# Mutating a helical minibinder against a bacterial SET domain methyltransferase

The target is a bacterial SET domain-containing protein-lysine N-methyltransferase, or possibly one domain of it. Its site combines a helical patch of hydrophobic and charged residues, strands bearing glutamines, and loops rich in glycine and glutamate. All structures and binding outcomes described here are computed, not measured.

Target sequence: MIRVFEGIEVRSSDIEGVGVFAARRFEPGERILRFDHSDPLGPDRPQRPDLGEREVYVDQIAGGVQVYLPAPGRHVNSSCDPSARVRWDDGECWAVAYRVIEPGEEITVDYVIATHGEEAQECRCGASRCRGVIPGSVFDLGDAWLREYEPLMAEWFIRENLPEYLAMCDRLGIRPRV

Starting binder sequence: MKDRNYSELLFYYAVYYLLRRILRFVVDIFMEVIKSNGDDDREVARFIIEIYDFIKKEMREIRREIRRLRREAREEA

This is the structural model for those sequences.
Amino acid sequence: MIRVFEGIEVRSSDIEGVGVFAARRFEPGERILRFDHSDPLGPDRPQRPDLGEREVYVDQIAGGVQVYLPAPGRHVNSSCDPSARVRWDDGECWAVAYRVIEPGEEITVDYVIATHGEEAQECRCGASRCRGVIPGSVFDLGDAWLREYEPLMAEWFIRENLPEYLAMCDRLGIRPRV
Amino acid sequence: MKDRNYSELLFYYAVYYLLRRILRFVVDIFMEVIKSNGDDDREVARFIIEIYDFIKKEMREIRREIRRLRREAREEA
């Protein structure tokens, strides 16, 4: 089933399940969609599998808060050659075009950029530079990846993983952003 | 059975969020220590990293347990 939102569509994806696709051209830096974090999981709001809620739609954000993502944000797939990036603007989380995105192209981010302390996952994104894996830590990536991705790391992620970030910066000769 | 798994989930969530708050505090202290540039401050920074590593390890194990309990709840539904 195709679901249409402002400038995007949710439909079947060659990467995984359903995906989010551009219904118009996006320029680099342009906001595509907001990840709605208004539904945090916790003691007063547990996940409800009896109501069809799925683990795959749970995301982790600053402070270790887990949120249950609604559509369309829940359907953004990972790619090792992402069309978009996650950007935090004034406390809100956006998918932002990382390059020109033409109508019909899939909106993807690289999940690894905000990942540390997790189990590695298989990646089947199909990109020519695909790693075959989403590592359990961004800090396990090779130097070329880290140089590309360091500017994309959120400030909260850097702060919460500061020892690893500083060690990476020292190894790569990067001036820390903190 | 369901109530039992729900109670365990609530417990692990509570512990996870508490550890997260403690970790934020530990990182705040680490930031202040690395700004100070003293010799004794290097020893303190090293100790703080040990605490940080311990908390990160415990949080990772708790997340693993939360995932297990979520999966078990889905399979019983």
């Amino acid at each position: 089933m195709i679901r249409v939102f402002e400038g995007i569509e949710v439909r079947s994806s060659d990467i995984e399940g359903v995906g989010v696709f551009a219904a118009r051209r996006f320029e680099p830096g342009e906001r595509i969609l907001r990840f709605d974090h208004s539904d945090p999981l916790g003691p007063d709001r547990p996940q409800r599998p009896d109501l069809g809620e799925r683990e795959v739609y749970v995301d982790q954000i600053a402070g270790g808060v887990q949120v249950y993502l609604p559509a369309p944000g829940r359907h953004v797939n990972s790619s090792c050659d992402p069309s978009a990036r996650v950007r935090w603007d004034d406390g809100e989380c956006w998918a932002v075009a990382y390059r020109v995105i033409e109508p019909g192209e899939e909106i993807t981010v690289d999940y690894v950029i905000a990942t540390h302390g997790e189990e590695a996952q298989e990646c089947r994104c199909g990109a020519s530079r695909c790693r075959g894996v989403i590592p359990g830590s961004v800090f396990d990536l090779g130097d070329a990846w880290l140089r590309e991705y360091e500017p994309l790391m959120a400030e909260w992620f850097i702060r919460e993983n500061l020892p690893e970030y500083l060690a990476m910066c020292d190894r790569l000769g990067i001036r820390p952003r903190v | 059975m369901k109530d039992r798994n729900y109670s365990e989930l609530l417990f692990y969530y509570a512990v996870y969020y508490l550890l997260r708050r403690i970790l934020r505090f530990v990182v705040d202290i680490f930031m202040e220590v690395i700004k100070s540039n003293g010799d004794d401050d290097r020893e303190v920074a090293r100790f703080i990293i040990e605490i940080y590593d311990f908390i990160k390890k415990e949080m990772r194990e708790i997340r693993r347990e939360i995932r297990r309990l979520r999966r078990e709840a889905r399979e019983e539904a």

The 77-residue binder meets the target with two helices. Helix 1 runs from the target's Pro43 past Gly64 to Leu162, and helix 2 returns past Glu164 and Glu118 toward Gln47. Each mutant is made from, and compared with, the working design, meaning the best design so far.

## Tyr16 to Trp and Arg70 to Lys

The binder's Tyr16, on helix 1, hydrogen-bonds to target Gln60 and rests against Gly64. Its Arg70, on helix 2, hydrogen-bonds to target Gln47 and Gln66 and touches Glu55. Changing them to Trp and Lys leaves predicted binding about the same, so the working design stays. The mutant cannot be placed reliably on the target, so whether these similar side chains preserve the contacts is unknown.

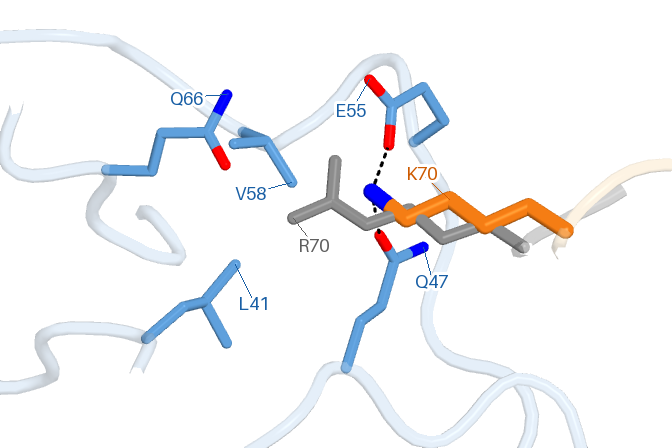
Arg70 to Lys near target Gln47, Glu55 and Gln66, with the old side chain gray, the new one orange and target residues blue. The close-ups each come from a single predicted structure, whose polar contacts are dashed; the text counts only contacts that most of the models share.

## Leu23 to Ile and Arg63 to Glu

Ile replaces Leu23, a helix 1 residue with no steady target contact, and Glu replaces Arg63, which forms a salt bridge from helix 2 to target Glu118. The result is a predicted loss, and the pair is dropped. The mutant's placement is uncertain, but a negative charge facing Glu118 could be repelled.

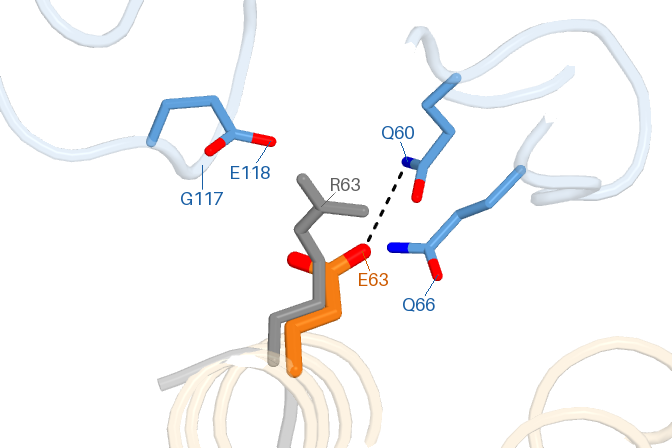
Arg63 to Glu, with target Gln60, Gln66, Gly117 and Glu118.

## Tyr13 to Phe and Lys56 to Ala

Tyr13 on helix 1, which grazes target Leu41 and Gln66, becomes Phe. Lys56 on helix 2, which hydrogen-bonds to target Asn161, becomes Ala. Together they are expected to hurt, and neither is kept. No dependable complex emerges, and losing either the hydroxyl or the amino group could be responsible.

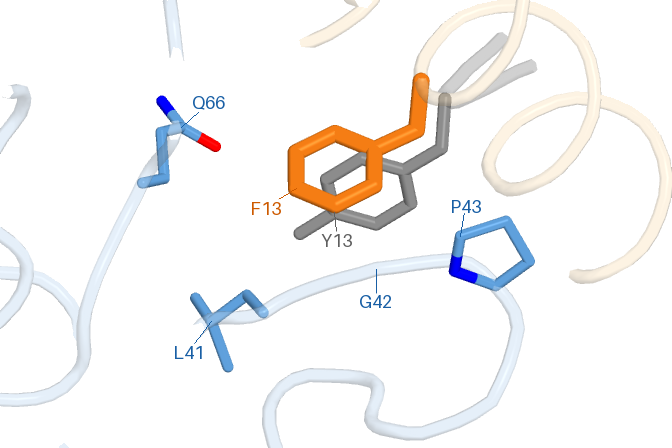
Tyr13 to Phe beside target Leu41, Gly42, Pro43 and Gln66.

## Phe30 to Met and Met31 to Ile

On helix 1, Phe30 covers target Leu162, Pro163 and Leu166, while its neighbor Met31 touches Leu162. Substituting Met and Ile makes no clear predicted difference, and the working design stands.

Met30 no longer reaches target Leu166, while Ile31 adds contact with target Arg159. Elsewhere, binder Val27 leaves Leu162 and binder Arg64 loses its salt bridge to target Glu119. The patch seems to accept more than one hydrophobic arrangement.

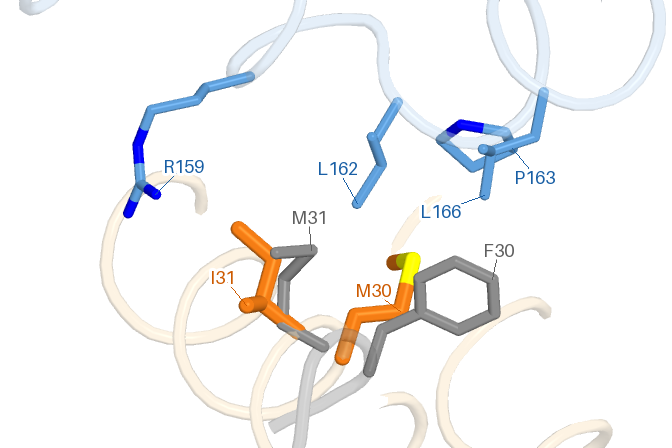
Phe30 to Met and Met31 to Ile, with target Arg159, Leu162, Pro163 and Leu166.

## Ala14 to Lys and Arg20 to Trp

Ala14, which has no steady target contact, becomes Lys. Farther along helix 1, Trp replaces Arg20, which lies against target Gly63 and Gly64 and pairs with Glu160. This mutant brings a large predicted gain and becomes the working design.

Trp20 gives up the salt bridge but lies against both glycines and Glu160, while Lys14 only brushes target Pro43. Glycines leave their backbone exposed, which may suit a broad, flat ring. That makes Trp20 the likelier contributor, though neither mutation is tested alone.

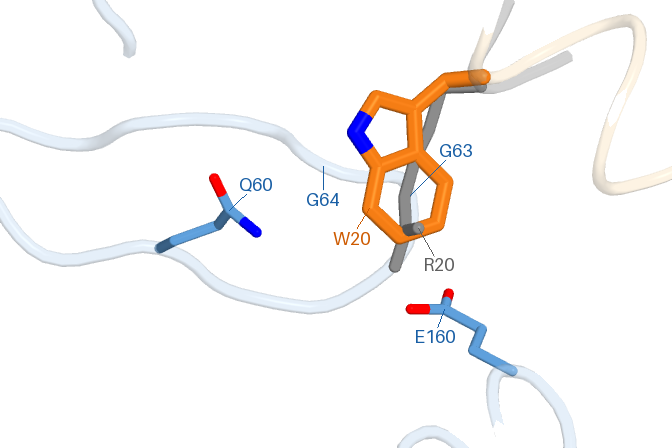
Arg20 to Trp, with target Gln60, Gly63, Gly64 and Glu160.

## Tyr6 to Ser and Trp20 to Leu

Ser replaces Tyr6, which touches target Pro46 from early in helix 1, and Leu replaces Trp20 over the target's glycine pair. A predicted loss follows, so both are discarded. The binder adopts a different pose, in which neither new residue makes steady contact. The smaller side chains may offer too little surface to hold the earlier arrangement.

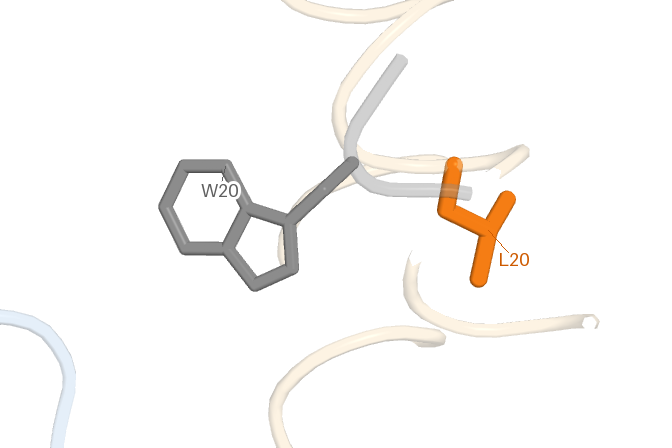
Trp20 to Leu, with the old binder laid onto the new pose and no target residue close enough to draw.

## Tyr13 to Lys and Arg67 to Ile

Binder Tyr13, in light contact with target Leu41 and Gln66, changes to Lys. Arg67 on helix 2, salt-bridged to target Glu118, changes to Ile. The pair is expected to hurt badly and is set aside. There is no trustworthy pose to inspect, but Ile cannot form that salt bridge, and Lys may suit the space near Leu41 poorly.

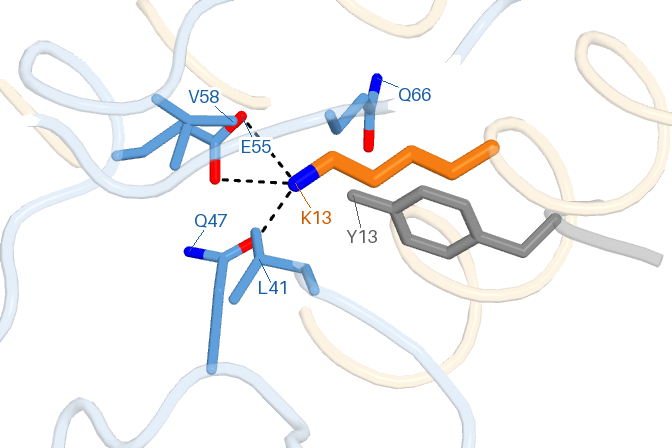
Tyr13 to Lys among target Leu41, Gln47, Glu55, Val58 and Gln66.

## Arg24 to Leu and Lys56 to Ile

Arg24 on helix 1 pairs with target Glu160, though it also sits near the target's positive Arg159. Binder Lys56 now hydrogen-bonds to target Asn161 and the Glu160 backbone. Replacing them with Leu and Ile produces a large predicted loss, and the working design is unchanged.

Leu24 touches Glu160 and Ile56 touches target His116, while binder Tyr52 loses its hold on target Glu164. Nonpolar contact apparently does not make up for this polar network.

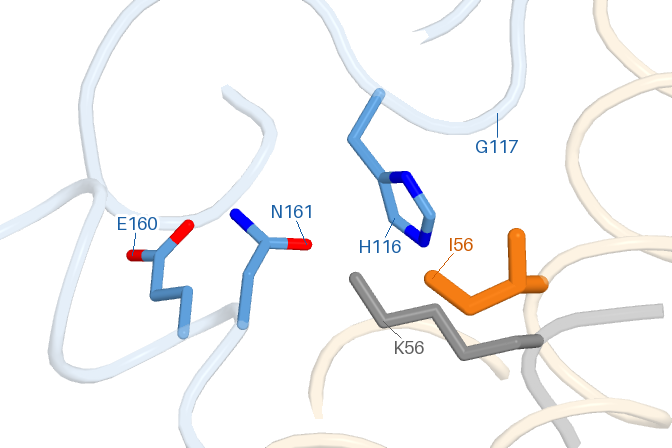
Lys56 to Ile, with target His116, Gly117, Glu160 and Asn161.

## Tyr52 to Asn and Lys56 to Tyr

Tyr52 on helix 2 lies against target Pro163 and Glu164, hydrogen-bonding to Glu164 and the Glu160 backbone. It becomes Asn, while binder Lys56, bonded to the same backbone and to Asn161, becomes Tyr. The predicted loss is large, and neither is retained. The binding geometry is unresolved, but Asn is probably too short to stand in for Tyr52, and a ring may fit poorly at position 56.

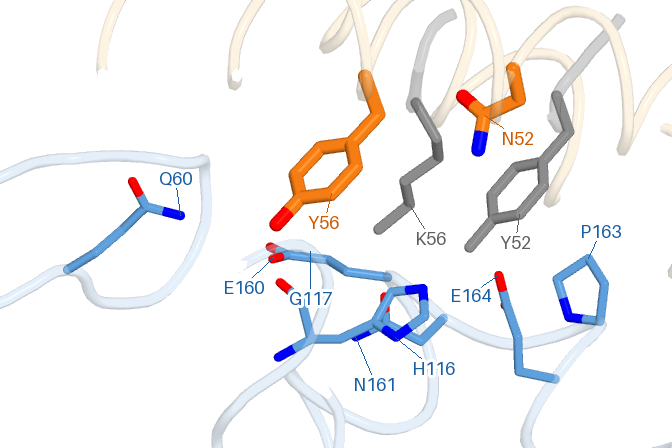
Tyr52 to Asn and Lys56 to Tyr, laid onto the earlier design's pose near target Glu160, Asn161, Pro163 and Glu164.

## Lys56 to Glu and Arg64 to Ala

Glu takes the place of Lys56, a hydrogen-bond donor to target Glu160 and Asn161. Also on helix 2, Ala replaces Arg64, the salt-bridge partner of target Glu119. These mutations are expected to hurt considerably and go no further. Although the complex is uncertain, Glu cannot donate the same bonds and would add negative charge near an acidic surface.

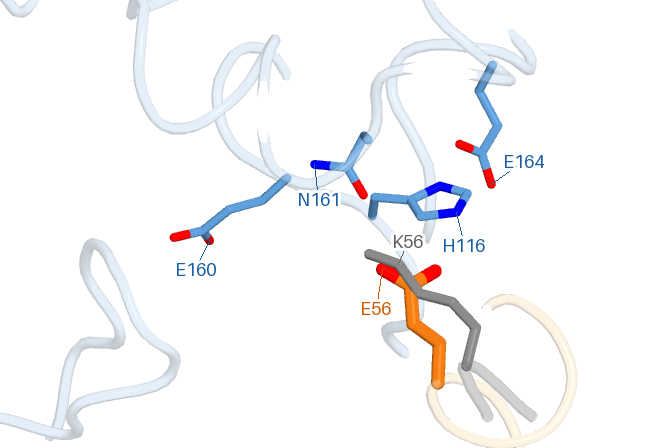
Lys56 to Glu, laid onto the earlier design's pose near target His116, Glu160, Asn161 and Glu164.

## Tyr6 to Lys and Arg63 to Leu

Binder Tyr6, resting on target Pro46, becomes Lys. Binder Arg63, which pairs with target Glu118 and hydrogen-bonds to the Gly117 backbone, becomes Leu. The combination is expected to help greatly, and both mutations join the working design.

Lys6 has no steady target contact, while Leu63 settles against target Gln66. Binder Arg64 loses its bridge to target Glu119, and binder Arg70 its hydrogen bond to target Gln47. Compact packing by Leu may outweigh exposed salt bridges, but the contacts do not fully explain the gain or show which mutation supplies it.

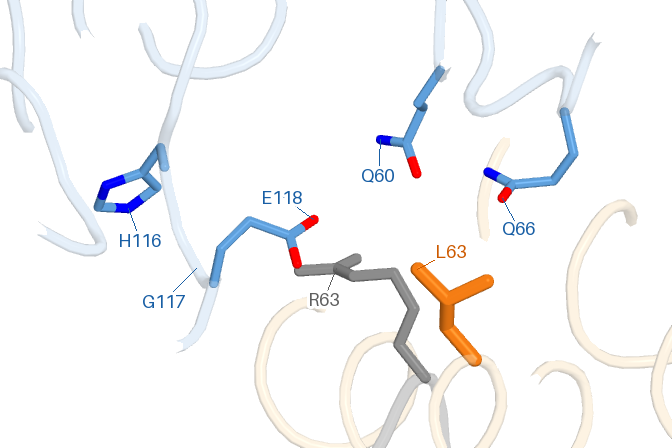
Arg63 to Leu, with target Gln60, Gln66, His116, Gly117 and Glu118.

## Asp28 to Tyr and Phe30 to Trp

Asp28 on helix 1 forms a salt bridge with target Arg159, and binder Phe30 covers the patch around target Leu162. Introducing Tyr and Trp gives a predicted loss, so the mutant is dropped.

Trp30 touches the same residues as Phe did, but Tyr28 finds no steady partner. Binder Arg64 regains its bridge to target Glu119, while binder Tyr17 leaves target Val65 and binder Tyr52 loses its backbone hydrogen bond. The missing Arg159 bridge is a plausible cause, though the bulkier Trp may also shift the helices.

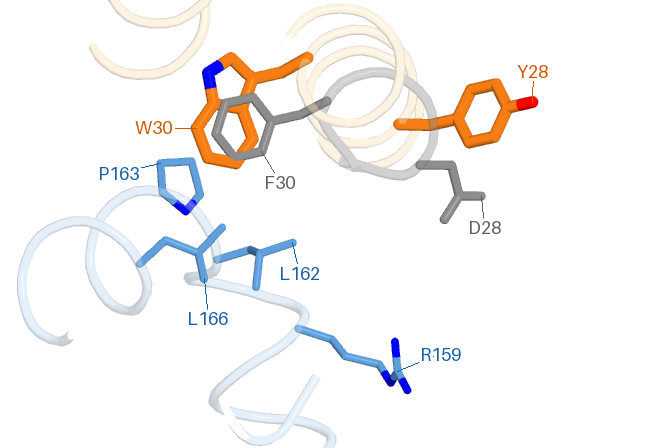
Asp28 to Tyr and Phe30 to Trp, with target Arg159, Leu162, Pro163 and Leu166.

## Tyr17 to Glu and Arg70 to Glu

Tyr17 on helix 1 leans on target Val65. Binder Arg70 now lies along target Leu41 and Gln47, pairs with Glu55 and hydrogen-bonds to Gln66. Turning both into Glu causes a large predicted loss, and neither is kept. Glu17 makes no steady contact, and Glu70 only skims Gln47. Lost packing and repulsion from Glu55 may both contribute.

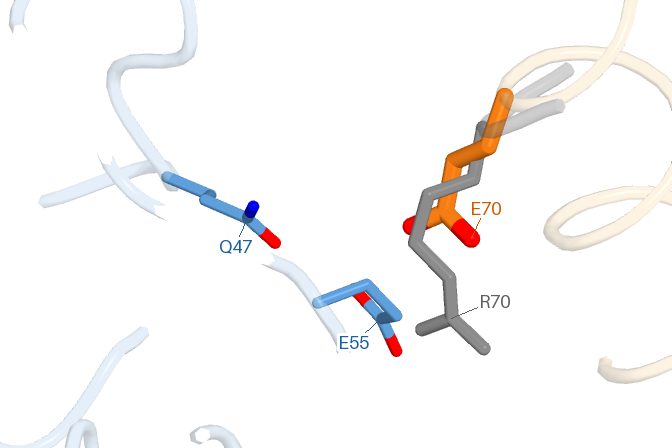
Arg70 to Glu near target Gln47 and Glu55, with the old binder laid onto the new pose.

## Leu23 to Asp and Asp28 to Tyr

Binder Leu23, now just grazing target Glu160, becomes Asp, while binder Asp28, paired with target Arg159, becomes Tyr. This is expected to hurt, and the working design stays.

Asp23 still grazes Glu160, and Tyr28 again lacks a partner. The binder's Tyr17, Ile49 and Lys56 lose contact with target Val65, Pro163 and Asn161, respectively. A repeated loss with Tyr28 suggests that the salt bridge matters, although an acid near Glu160 could also be costly.

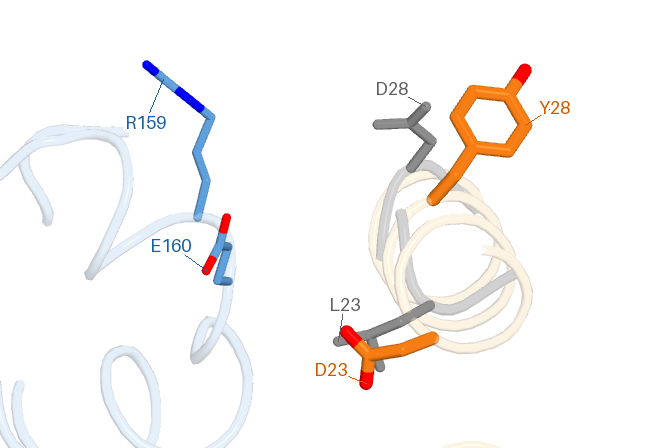
Leu23 to Asp and Asp28 to Tyr beside target Arg159 and Glu160.

## Trp20 to Phe and Leu63 to Phe

Phe replaces both Trp20, which covers target Gly63, Gly64 and Glu160, and Leu63, which touches target Gln66. The mutant shows a large predicted loss and is discarded. Its position on the target is unreliable. Phe may be too small at position 20, too bulky at position 63, or both.

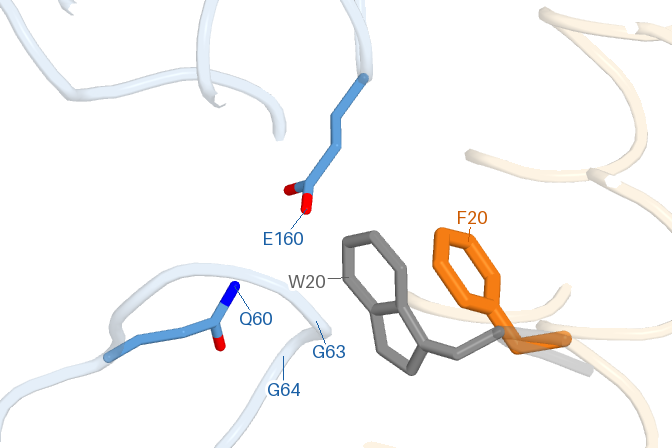
Trp20 to Phe, laid onto the earlier design's pose near target Gln60, Gly63, Gly64 and Glu160.

## Asp28 to Asn and Tyr52 to Arg

Binder Asp28, the partner of target Arg159, becomes neutral Asn. Binder Tyr52, which engages target Glu160, Pro163 and Glu164, becomes Arg. The pair is expected to hurt substantially and is not carried forward.

Asn28 has no steady contact, and Arg52 trades the tyrosine's interactions for a salt bridge with Glu164. Binder Val27 leaves target Leu162, and binder Arg74 approaches the like-charged target Arg54. The new bridge seems a poor substitute for what is lost.

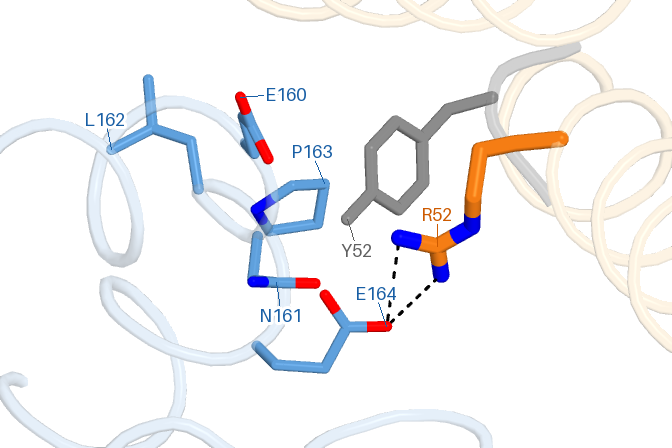
Tyr52 to Arg, with target Glu160 through Glu164.

## What this target wants from a binder

The best design overall carries Tyr6 to Lys, Ala14 to Lys, Arg20 to Trp and Arg63 to Leu. It shows a large predicted gain over the start, and its interface is modelled with confidence.

Final binder sequence: MKDRNKSELLFYYKVYYLLWRILRFVVDIFMEVIKSNGDDDREVARFIIEIYDFIKKEMREILREIRRLRREAREEA

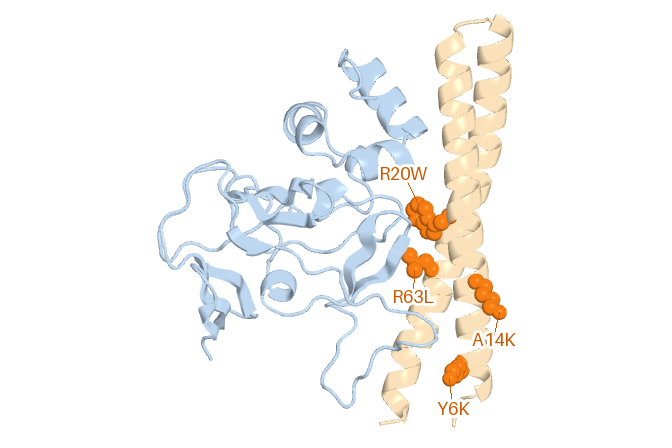
The final complex, with the target pale blue, the binder pale orange and side chains that differ from the start as orange spheres.

Because the mutations come in pairs, preferences at single positions are inferences. On binder helix 1, the predictions favor a broad Trp20 over target Gly63 and Gly64, an acidic residue at position 28 facing target Arg159, and hydrophobic residues at 27, 30 and 31 around target Leu162. Tyrosines at 13, 16 and 17 line the target's Pro43 loop and nearby strands. The lysines at 6 and 14 accompany gains but have little direct contact.

On helix 2, the predictions favor Tyr52 and Lys56 as hydrogen-bond donors to the target's Glu160 to Glu164 stretch, a medium-sized Leu63 against target Gln66, and positive side chains at 67 and 70 facing target Glu118 and Glu55.

They disfavor acids at binder positions 56, 63 and 70, smaller hydrophobic replacements for Trp20, and mutations that remove the polar contacts of Asp28, Tyr52 or Lys56. Salt bridges are not all worth preserving, however: the favored design gives up those at positions 20, 63 and 64.